# Designing a minibinder against chemotaxis protein CheX

The target is CheX, a bacterial chemotaxis protein, here from Nocardioides; the sequence may cover just one domain. Its binding site spans helices, loops and a short stretch of strand, with a cluster of acidic side chains beside a patch of tyrosine, leucine and methionine.

Target sequence: MTALAPELAQQDLETLVAQVWSTYVLDEGPLPAPPAPWNDASPCWSSAVSVTGAWHGMIAVDLAESAAVALTRAMLAMDDDEEPASEDLVDAVGELANMIGGNVKALVPGPSGLSLPVVGHSPLAAPSELAPTLTLDLTWRGTPLRVRVLTAGSRGESPTAPPQEMLP

Starting binder, 76 residues: SNLTPEEEKKVLAEIREVMREFMQEARKYQNDKEIIKELVKEDKEFREEMQKIYTSESFKKLFDRMARFADFYLNN

Predicted complex (target, then binder):
């Protein structure tokens, strides 16, 4: 077995999020920002997928309402004056989580499977056994979004990939 | 084609519905490469038929998005 990366690092997550934007959103990627409040008082769209197998984790995304709308317009080639249906928002926000989760799956030790996304129009609770091990607080088009990777244990109980195959 | 703006929006919405159905099915079967190949083939055939009829820039952008999502599922 060849391992290309020993662990998912913050820079890896930043890079794959930028790649999702450049490839599938077709817009400038989100930029680092101070943490936003993610609570029931502010409208948001959230989604999560799990990666299970040789590596275990959950990928969660949170978007302020206007970021979710802008994302949906971009993904579905809508004009700025088109209002997405709620079904469009559910599918676009879920697809964002799916694309990020799929790219994480490609970087972590395999084999692994990807769950269906869960989508909510409010913050999603994480399972109690998981804790955030990477957090990207971001802004896109002036609105907050957040990407988190959650894993088990205090030190990340997920299997660590063997050193990259650059081990001749 | 010579669609009115209202007709164009309606057709775009109908094609977006097909796109949503593709994404839902592709996610459901994303761990089965043979099913994904068939879903992507059907999606491509649909786009190729629609491209013969609907040629404005709005349609071209939508078909490009559909193709990119199909490529995601083929490559993951």
């Amino acid at each position: 077995m060849t391992a290309l990366a020993p662990e998912l690092a913050q820079q890896d997550l930043e890079t794959l999020v930028a790649q999702v934007w450049s490839t599938y959103v077709l817009d400038e990627g989100p930029l680092p920002a101070p943490p936003a409040p993610w609570n029931d008082a502010s409208p948001c769209w959230s989604s999560a997928v799990s990666v299970t197998g040789a590596w275990h984790g959950m990928i969660a995304v949170d978007l302020a309402e206007s970021a979710a709308v802008a994302l949906t317009r971009a993904m579905l080639a809508m004009d700025d004056d088109e209002e997405p249906a709620s079904e469009d928002l559910v599918d676009a926000v879920g697809e964002l989580a799916n694309m990020i989760g799929g790219n994480v799956k490609a970087l972590v030790p395999g084999p692994s499977g990807l769950s269906l996304p869960v989508v909510g129009h409010s913050p999603l609770a994480a399972p109690s056994e998981l804790a955030p091990t990477l957090t990207l607080d971001l802004t896109w088009r002036g609105t907050p979004l957040r990407v988190r990777v959650l894993t088990a244990g205090s030190r990340g109980e997920s299997p660590t990939a063997p050193p990259q195959e650059m081990l001749p | 084609s010579n669609l009115t703006p209202e007709e164009e929006k309606k057709v775009l919405a109908e094609i977006r519905e097909v796109m949503r159905e593709f994404m839902q099915e592709a996610r459901k079967y994303q761990n089965d490469k043979e099913i994904i190949k068939e879903l992507v083939k059907e999606d491509k055939e649909f786009r190729e038929e629609m491209q013969k009829i609907y040629t404005s820039e709005s349609f071209k952008k939508l078909f490009d998005r559909m193709a990119r999502f199909a490529d995601f599922y083929l490559n993951n």

All structures here are computed, and the effect of each mutation is inferred from the modelled interface rather than measured.

The binder's first helix presents Arg16, Arg20 and Arg27 to CheX Glu82, Asp88, Asp91 and Glu95. Its third helix lays Phe69 and Phe72 against CheX Tyr24 and Met99. All mutations are in the binder.

## The first helix opposite CheX Asp88

With p.Arg20Lys, predicted binding is improved. Both side chains form a salt bridge with CheX Asp88, but arginine rests against the target's Asp91, whereas lysine leans on its Leu76. The slimmer lysine may fit these particular surroundings better while supplying the same charge. This mutant becomes the best design so far.

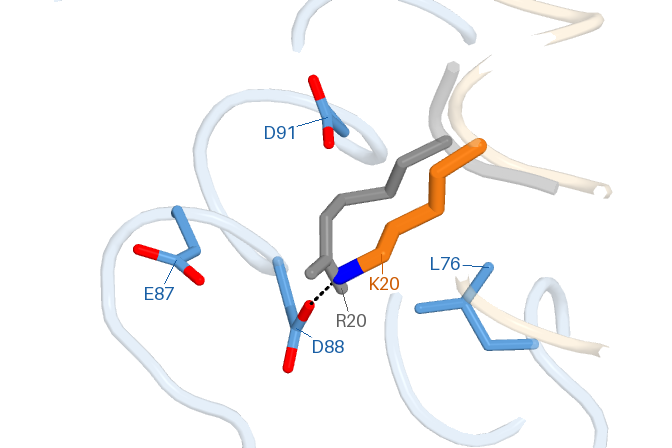
The p.Arg20Lys site, with the old side chain in gray, the new one in orange, and CheX Leu76, Glu87, Asp88 and Asp91 in blue. Each close-up shows one of several predicted models, with close polar atoms joined by dashes; only those that persist from model to model count as bonds in the text.

## The hydrophobic patch and its rim

The pair p.Lys9Ile and p.Arg65Met is predicted to be neutral and is not kept. Position 9 has no lasting contact with the target in either form. Met65 gives up arginine's hydrogen bond to the CheX Ala74 backbone, but still touches the target's Leu26 and Met75 and adds its Tyr24. The extra packing may offset the lost bond.

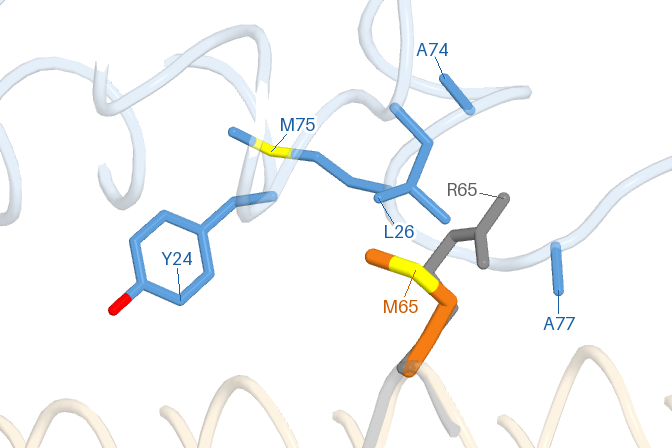
Mutation p.Arg65Met beside CheX Tyr24, Leu26, Ala74 and Met75.

Combining p.Arg65Phe with p.Arg68Phe is strongly disfavored by the calculation. Both rings find hydrophobic partners, but the hydrogen bonds from Arg65 to CheX Ala74 and from Arg68 to CheX Thr23 disappear. Rigid rings may be poor substitutes for flexible chains that can both pack and reach the target's backbone, though the blame cannot be divided between them.

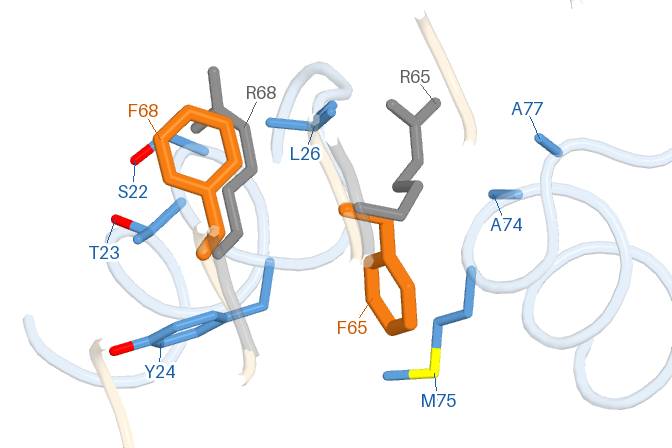
Mutations p.Arg65Phe and p.Arg68Phe with CheX Thr23, Tyr24, Leu26, Ala74 and Met75.

Together, p.Arg16Ser and p.Phe69Leu are predicted to destabilize the complex greatly. Arg16 normally pairs with CheX Glu82 and hydrogen-bonds to the target backbone at Leu76 and Ala77, while Phe69 nestles among CheX Tyr24, Met75, Glu95 and Met99. The mutant cannot be placed reliably, so its contacts are unknown. Shortening two well-connected side chains plausibly removes support from both helices.

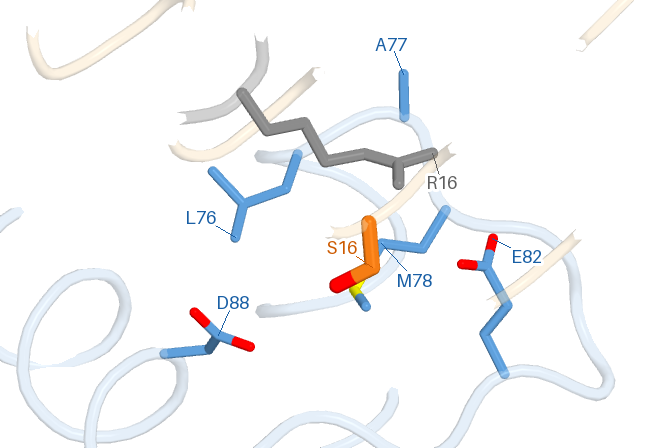
Mutation p.Arg16Ser, overlaid on the earlier design's pose, near CheX Leu76, Ala77, Met78 and Glu82.

For p.Phe72Leu with p.Tyr73His, predicted binding is reduced. Leu72 still meets CheX Tyr24 and Met99 but no longer reaches the target's Gly102. His73 retains tyrosine's hydrogen bond to CheX Glu95 and drops the one to CheX Asn98. The binder's Gln30 and Asn31 also lose hydrogen bonds, suggesting that the disturbance spreads to its loop.

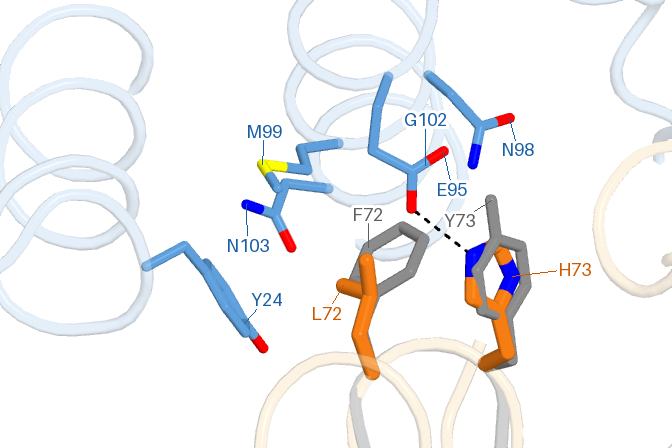
Mutations p.Phe72Leu and p.Tyr73His facing CheX Tyr24, Glu95, Asn98, Met99 and Gly102.

The mutant carrying p.Leu62Trp and p.Arg65Ala is predicted to diminish binding sharply. Tryptophan touches CheX Ala77, as leucine does, and gains no partner for its bulk. Alanine loses all the steady contacts of Arg65. Since methionine appears tolerated there, position 65 may need length more than charge, although Trp62 could also be responsible.

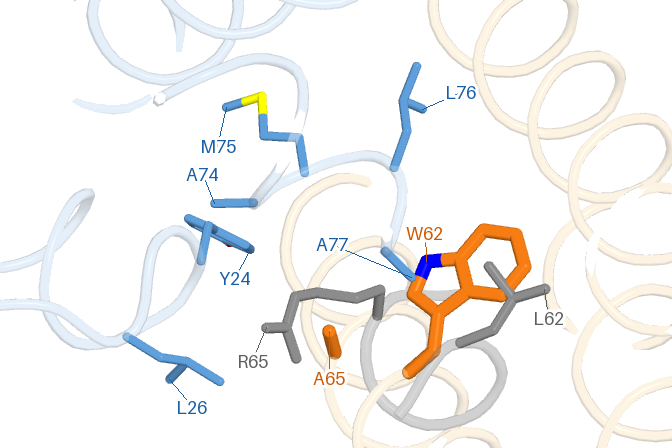
Mutations p.Leu62Trp and p.Arg65Ala near CheX Leu26, Ala74, Met75 and Ala77.

## In and around the acidic cluster

Introducing p.Lys10Glu and p.Met23Arg is predicted to boost binding. Position 10 makes no steady contact before or after. Arg23 lies against CheX Glu95, as methionine does, and adds a salt bridge to CheX Asp91. A few contacts lapse, including binder Met19 against CheX Leu76 and the hydrogen bond from binder Gln24 to CheX Asp91. The new charge pair is a plausible source of the gain, but neither mutation is tested alone. Both join Lys20 in the best design so far.

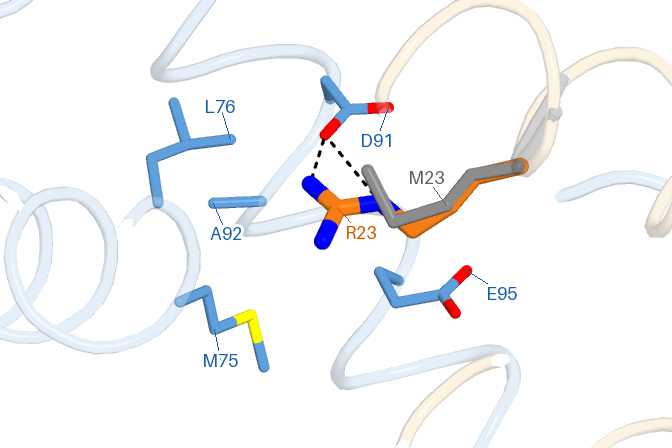
Mutation p.Met23Arg among CheX Leu76, Asp91, Ala92 and Glu95.

On this new background, p.Arg27Ala plus p.Phe72Met is predicted to be deleterious. Arg27 bridges to both Asp91 and Glu95 of CheX, whereas alanine only grazes the target's Asn98 and Leu116. Met72 keeps the ring's partners, CheX Tyr24 and Met99. The missing salt bridges are the more visible explanation, but losing the ring may matter too.

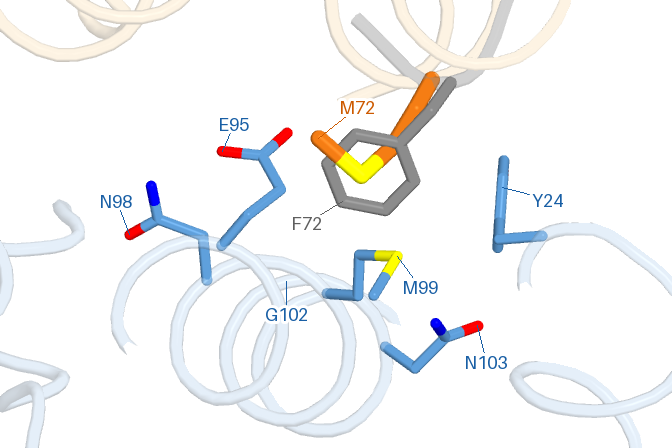
Mutation p.Phe72Met next to CheX Tyr24, Met99 and Gly102.

The reversion p.Lys20Arg leaves predicted binding essentially unchanged, so Lys20 stays. Arginine holds the salt bridge to CheX Asp88 and trades contact with the target's Leu76 for its Glu87, while binder Arg16 and Met19 take up contact with that leucine. Lysine's earlier advantage therefore seems to depend on the surrounding sequence.

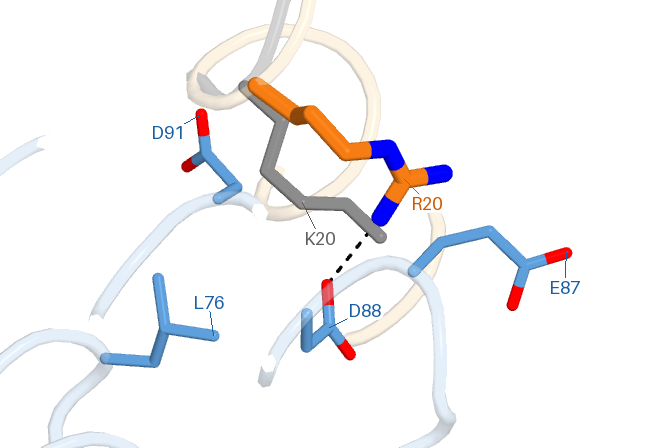
Mutation p.Lys20Arg with CheX Leu76, Glu87, Asp88 and Asp91.

The calculation neither favors nor disfavors p.Ala13Lys, and it is set aside. Neither side chain engages CheX, which suggests that extra positive charge does little without a partner in reach.

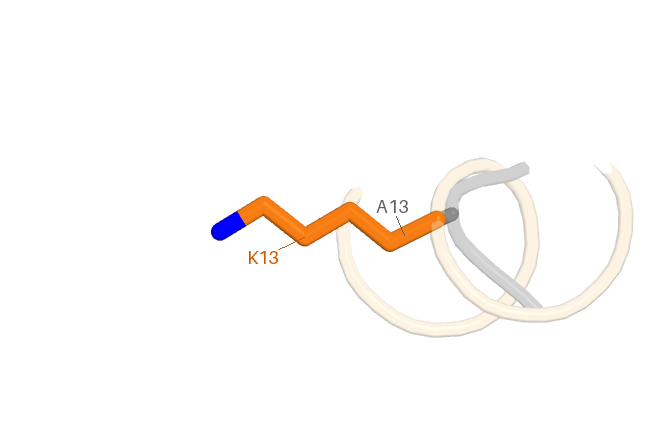
Mutation p.Ala13Lys, with no CheX residue near enough to draw.

The combination of p.Glu25Lys and p.Asp71Gly is predicted to be neutral and is not carried forward. Neither position has a steady partner on CheX. Glycine generally weakens a helix, but no such cost is evident in this comparison.

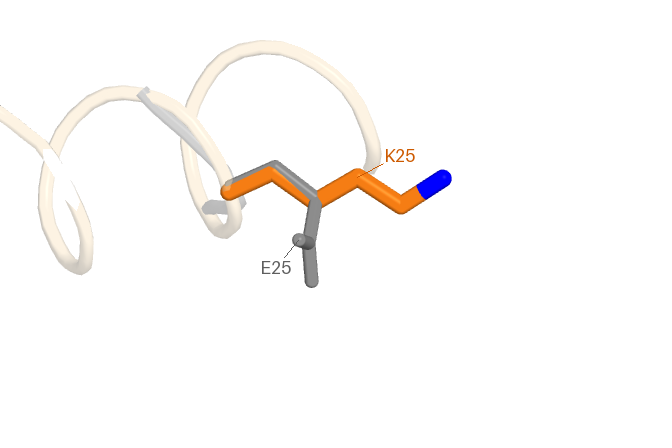
Mutation p.Glu25Lys, with no target residue within drawing range.

## The binder's loop and the edges of the site

On its own, p.Gln30Leu is predicted to destabilize the complex severely. In the loop after the first helix, Gln30 hydrogen-bonds to CheX Asn98 and rests against CheX Leu114. With leucine, no dependable binding arrangement emerges. Leucine is similar in size but lacks the amide, so that polar contact may help hold the binder in position.

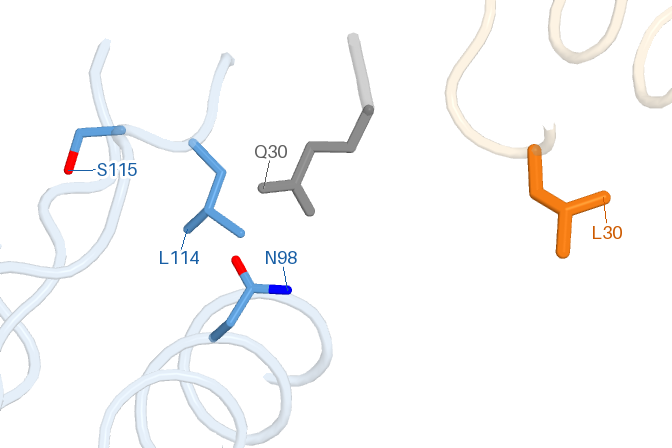
Mutation p.Gln30Leu, superimposed on the earlier design's pose, beside CheX Asn98, Leu114 and Ser115.

Predicted binding is reduced by p.Arg68Glu. Glutamate still lies against CheX Tyr24 and Leu26, but cannot donate arginine's hydrogen bond to the CheX Thr23 backbone. Phenylalanine loses the same bond in the earlier double mutant, so packing alone seems insufficient here. A negative charge may also suit this acidic target poorly.

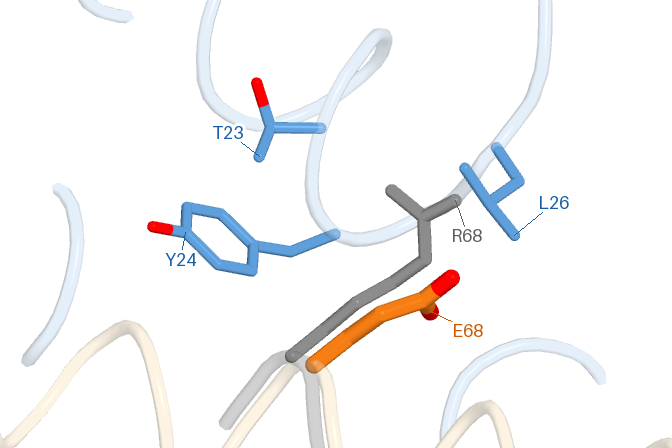
Mutation p.Arg68Glu alongside CheX Thr23, Tyr24 and Leu26.

## Contacts along CheX Leu76 to Asn98

When p.Lys20Arg is paired with p.Glu42Lys, predicted binding is about the same, and neither is kept. Arg20 again preserves the salt bridge to CheX Asp88 and touches CheX Glu87. Position 42, in the second helix, has no steady target contact with either charge.

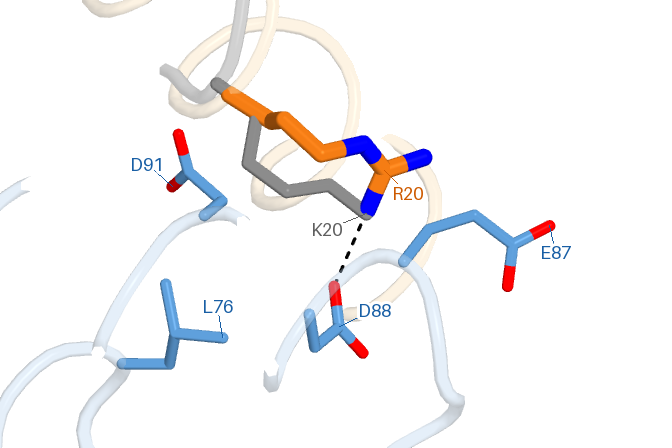
Mutation p.Lys20Arg near CheX Leu76, Glu87, Asp88 and Asp91.

Pairing p.Lys20Arg with p.Glu21Lys is also predicted to be neutral, leaving the best design so far in place. Arg20 makes the same contacts as in the previous mutant, and neither residue at position 21 engages CheX. In this background, either basic residue appears to serve at position 20.

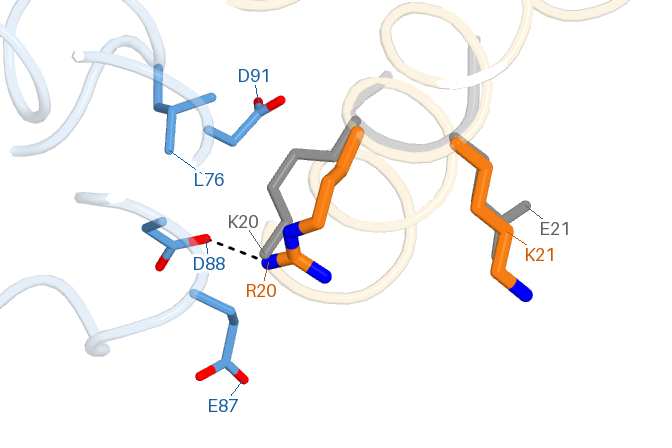
Mutations p.Lys20Arg and p.Glu21Lys with CheX Leu76, Glu87, Asp88 and Asp91.

The mutant with p.Arg16Tyr and p.Tyr73Phe is heavily disfavored by the calculation. Tyr16 keeps a hydrogen bond to the CheX Ala77 backbone, but loses the other contacts of arginine, including the salt bridge to CheX Glu82. Lacking a hydroxyl, Phe73 merely brushes CheX Glu95 and Asn98, where tyrosine hydrogen-bonds to both. Either set of losses could account for the drop.

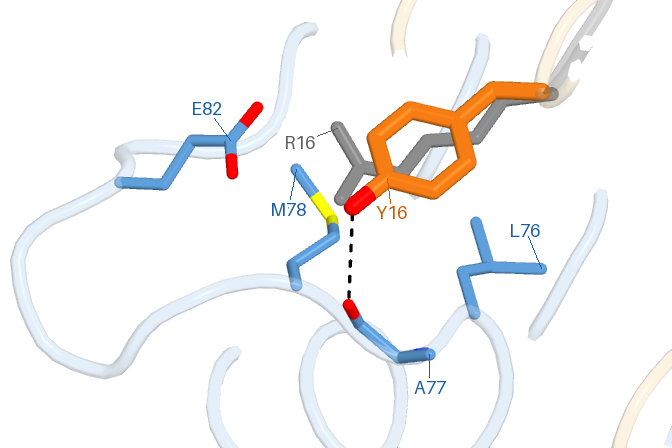
Mutation p.Arg16Tyr opposite CheX Leu76, Ala77, Met78 and Glu82.

## The interface as a whole

The best design overall carries p.Lys10Glu, p.Arg20Lys and p.Met23Arg. Its predicted binding is improved over the start, and its interface is modelled with confidence.

Final sequence: SNLTPEEEKEVLAEIREVMKEFRQEARKYQNDKEIIKELVKEDKEFREEMQKIYTSESFKKLFDRMARFADFYLNN

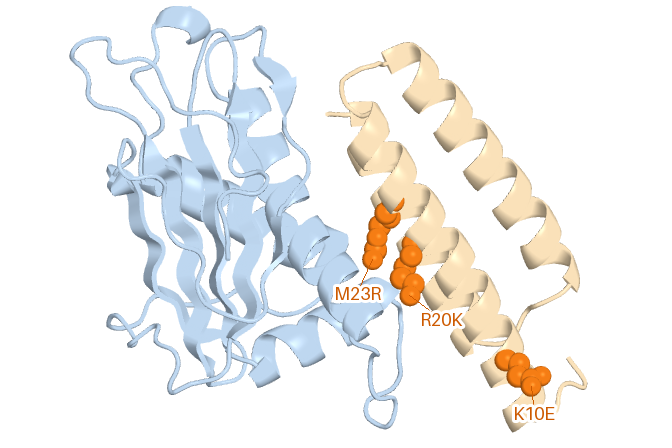
The whole complex, with CheX in pale blue, the binder in pale orange, and side chains that differ from the start as orange spheres.

The predictions favor long, basic side chains on the first helix, placed within reach of the target's acids. Arg16 faces CheX Glu82, lysine or arginine at position 20 faces CheX Asp88, and Arg23 and Arg27 face CheX Asp91 and Glu95. Adding positive charge at positions without a partner brings no predicted gain.

On the third helix, they favor keeping Phe69 and Phe72 against CheX Tyr24 and Met99, a long flexible side chain at position 65, and the hydroxyl of Tyr73, although this evidence comes from paired mutations. Single mutations give clearer support to Gln30 and Arg68, each of which combines packing with a hydrogen bond. The changes to avoid are shortening the central side chains, putting an acid at position 68, and trading polar anchors for purely hydrophobic groups, with methionine at position 65 the one tolerated exception.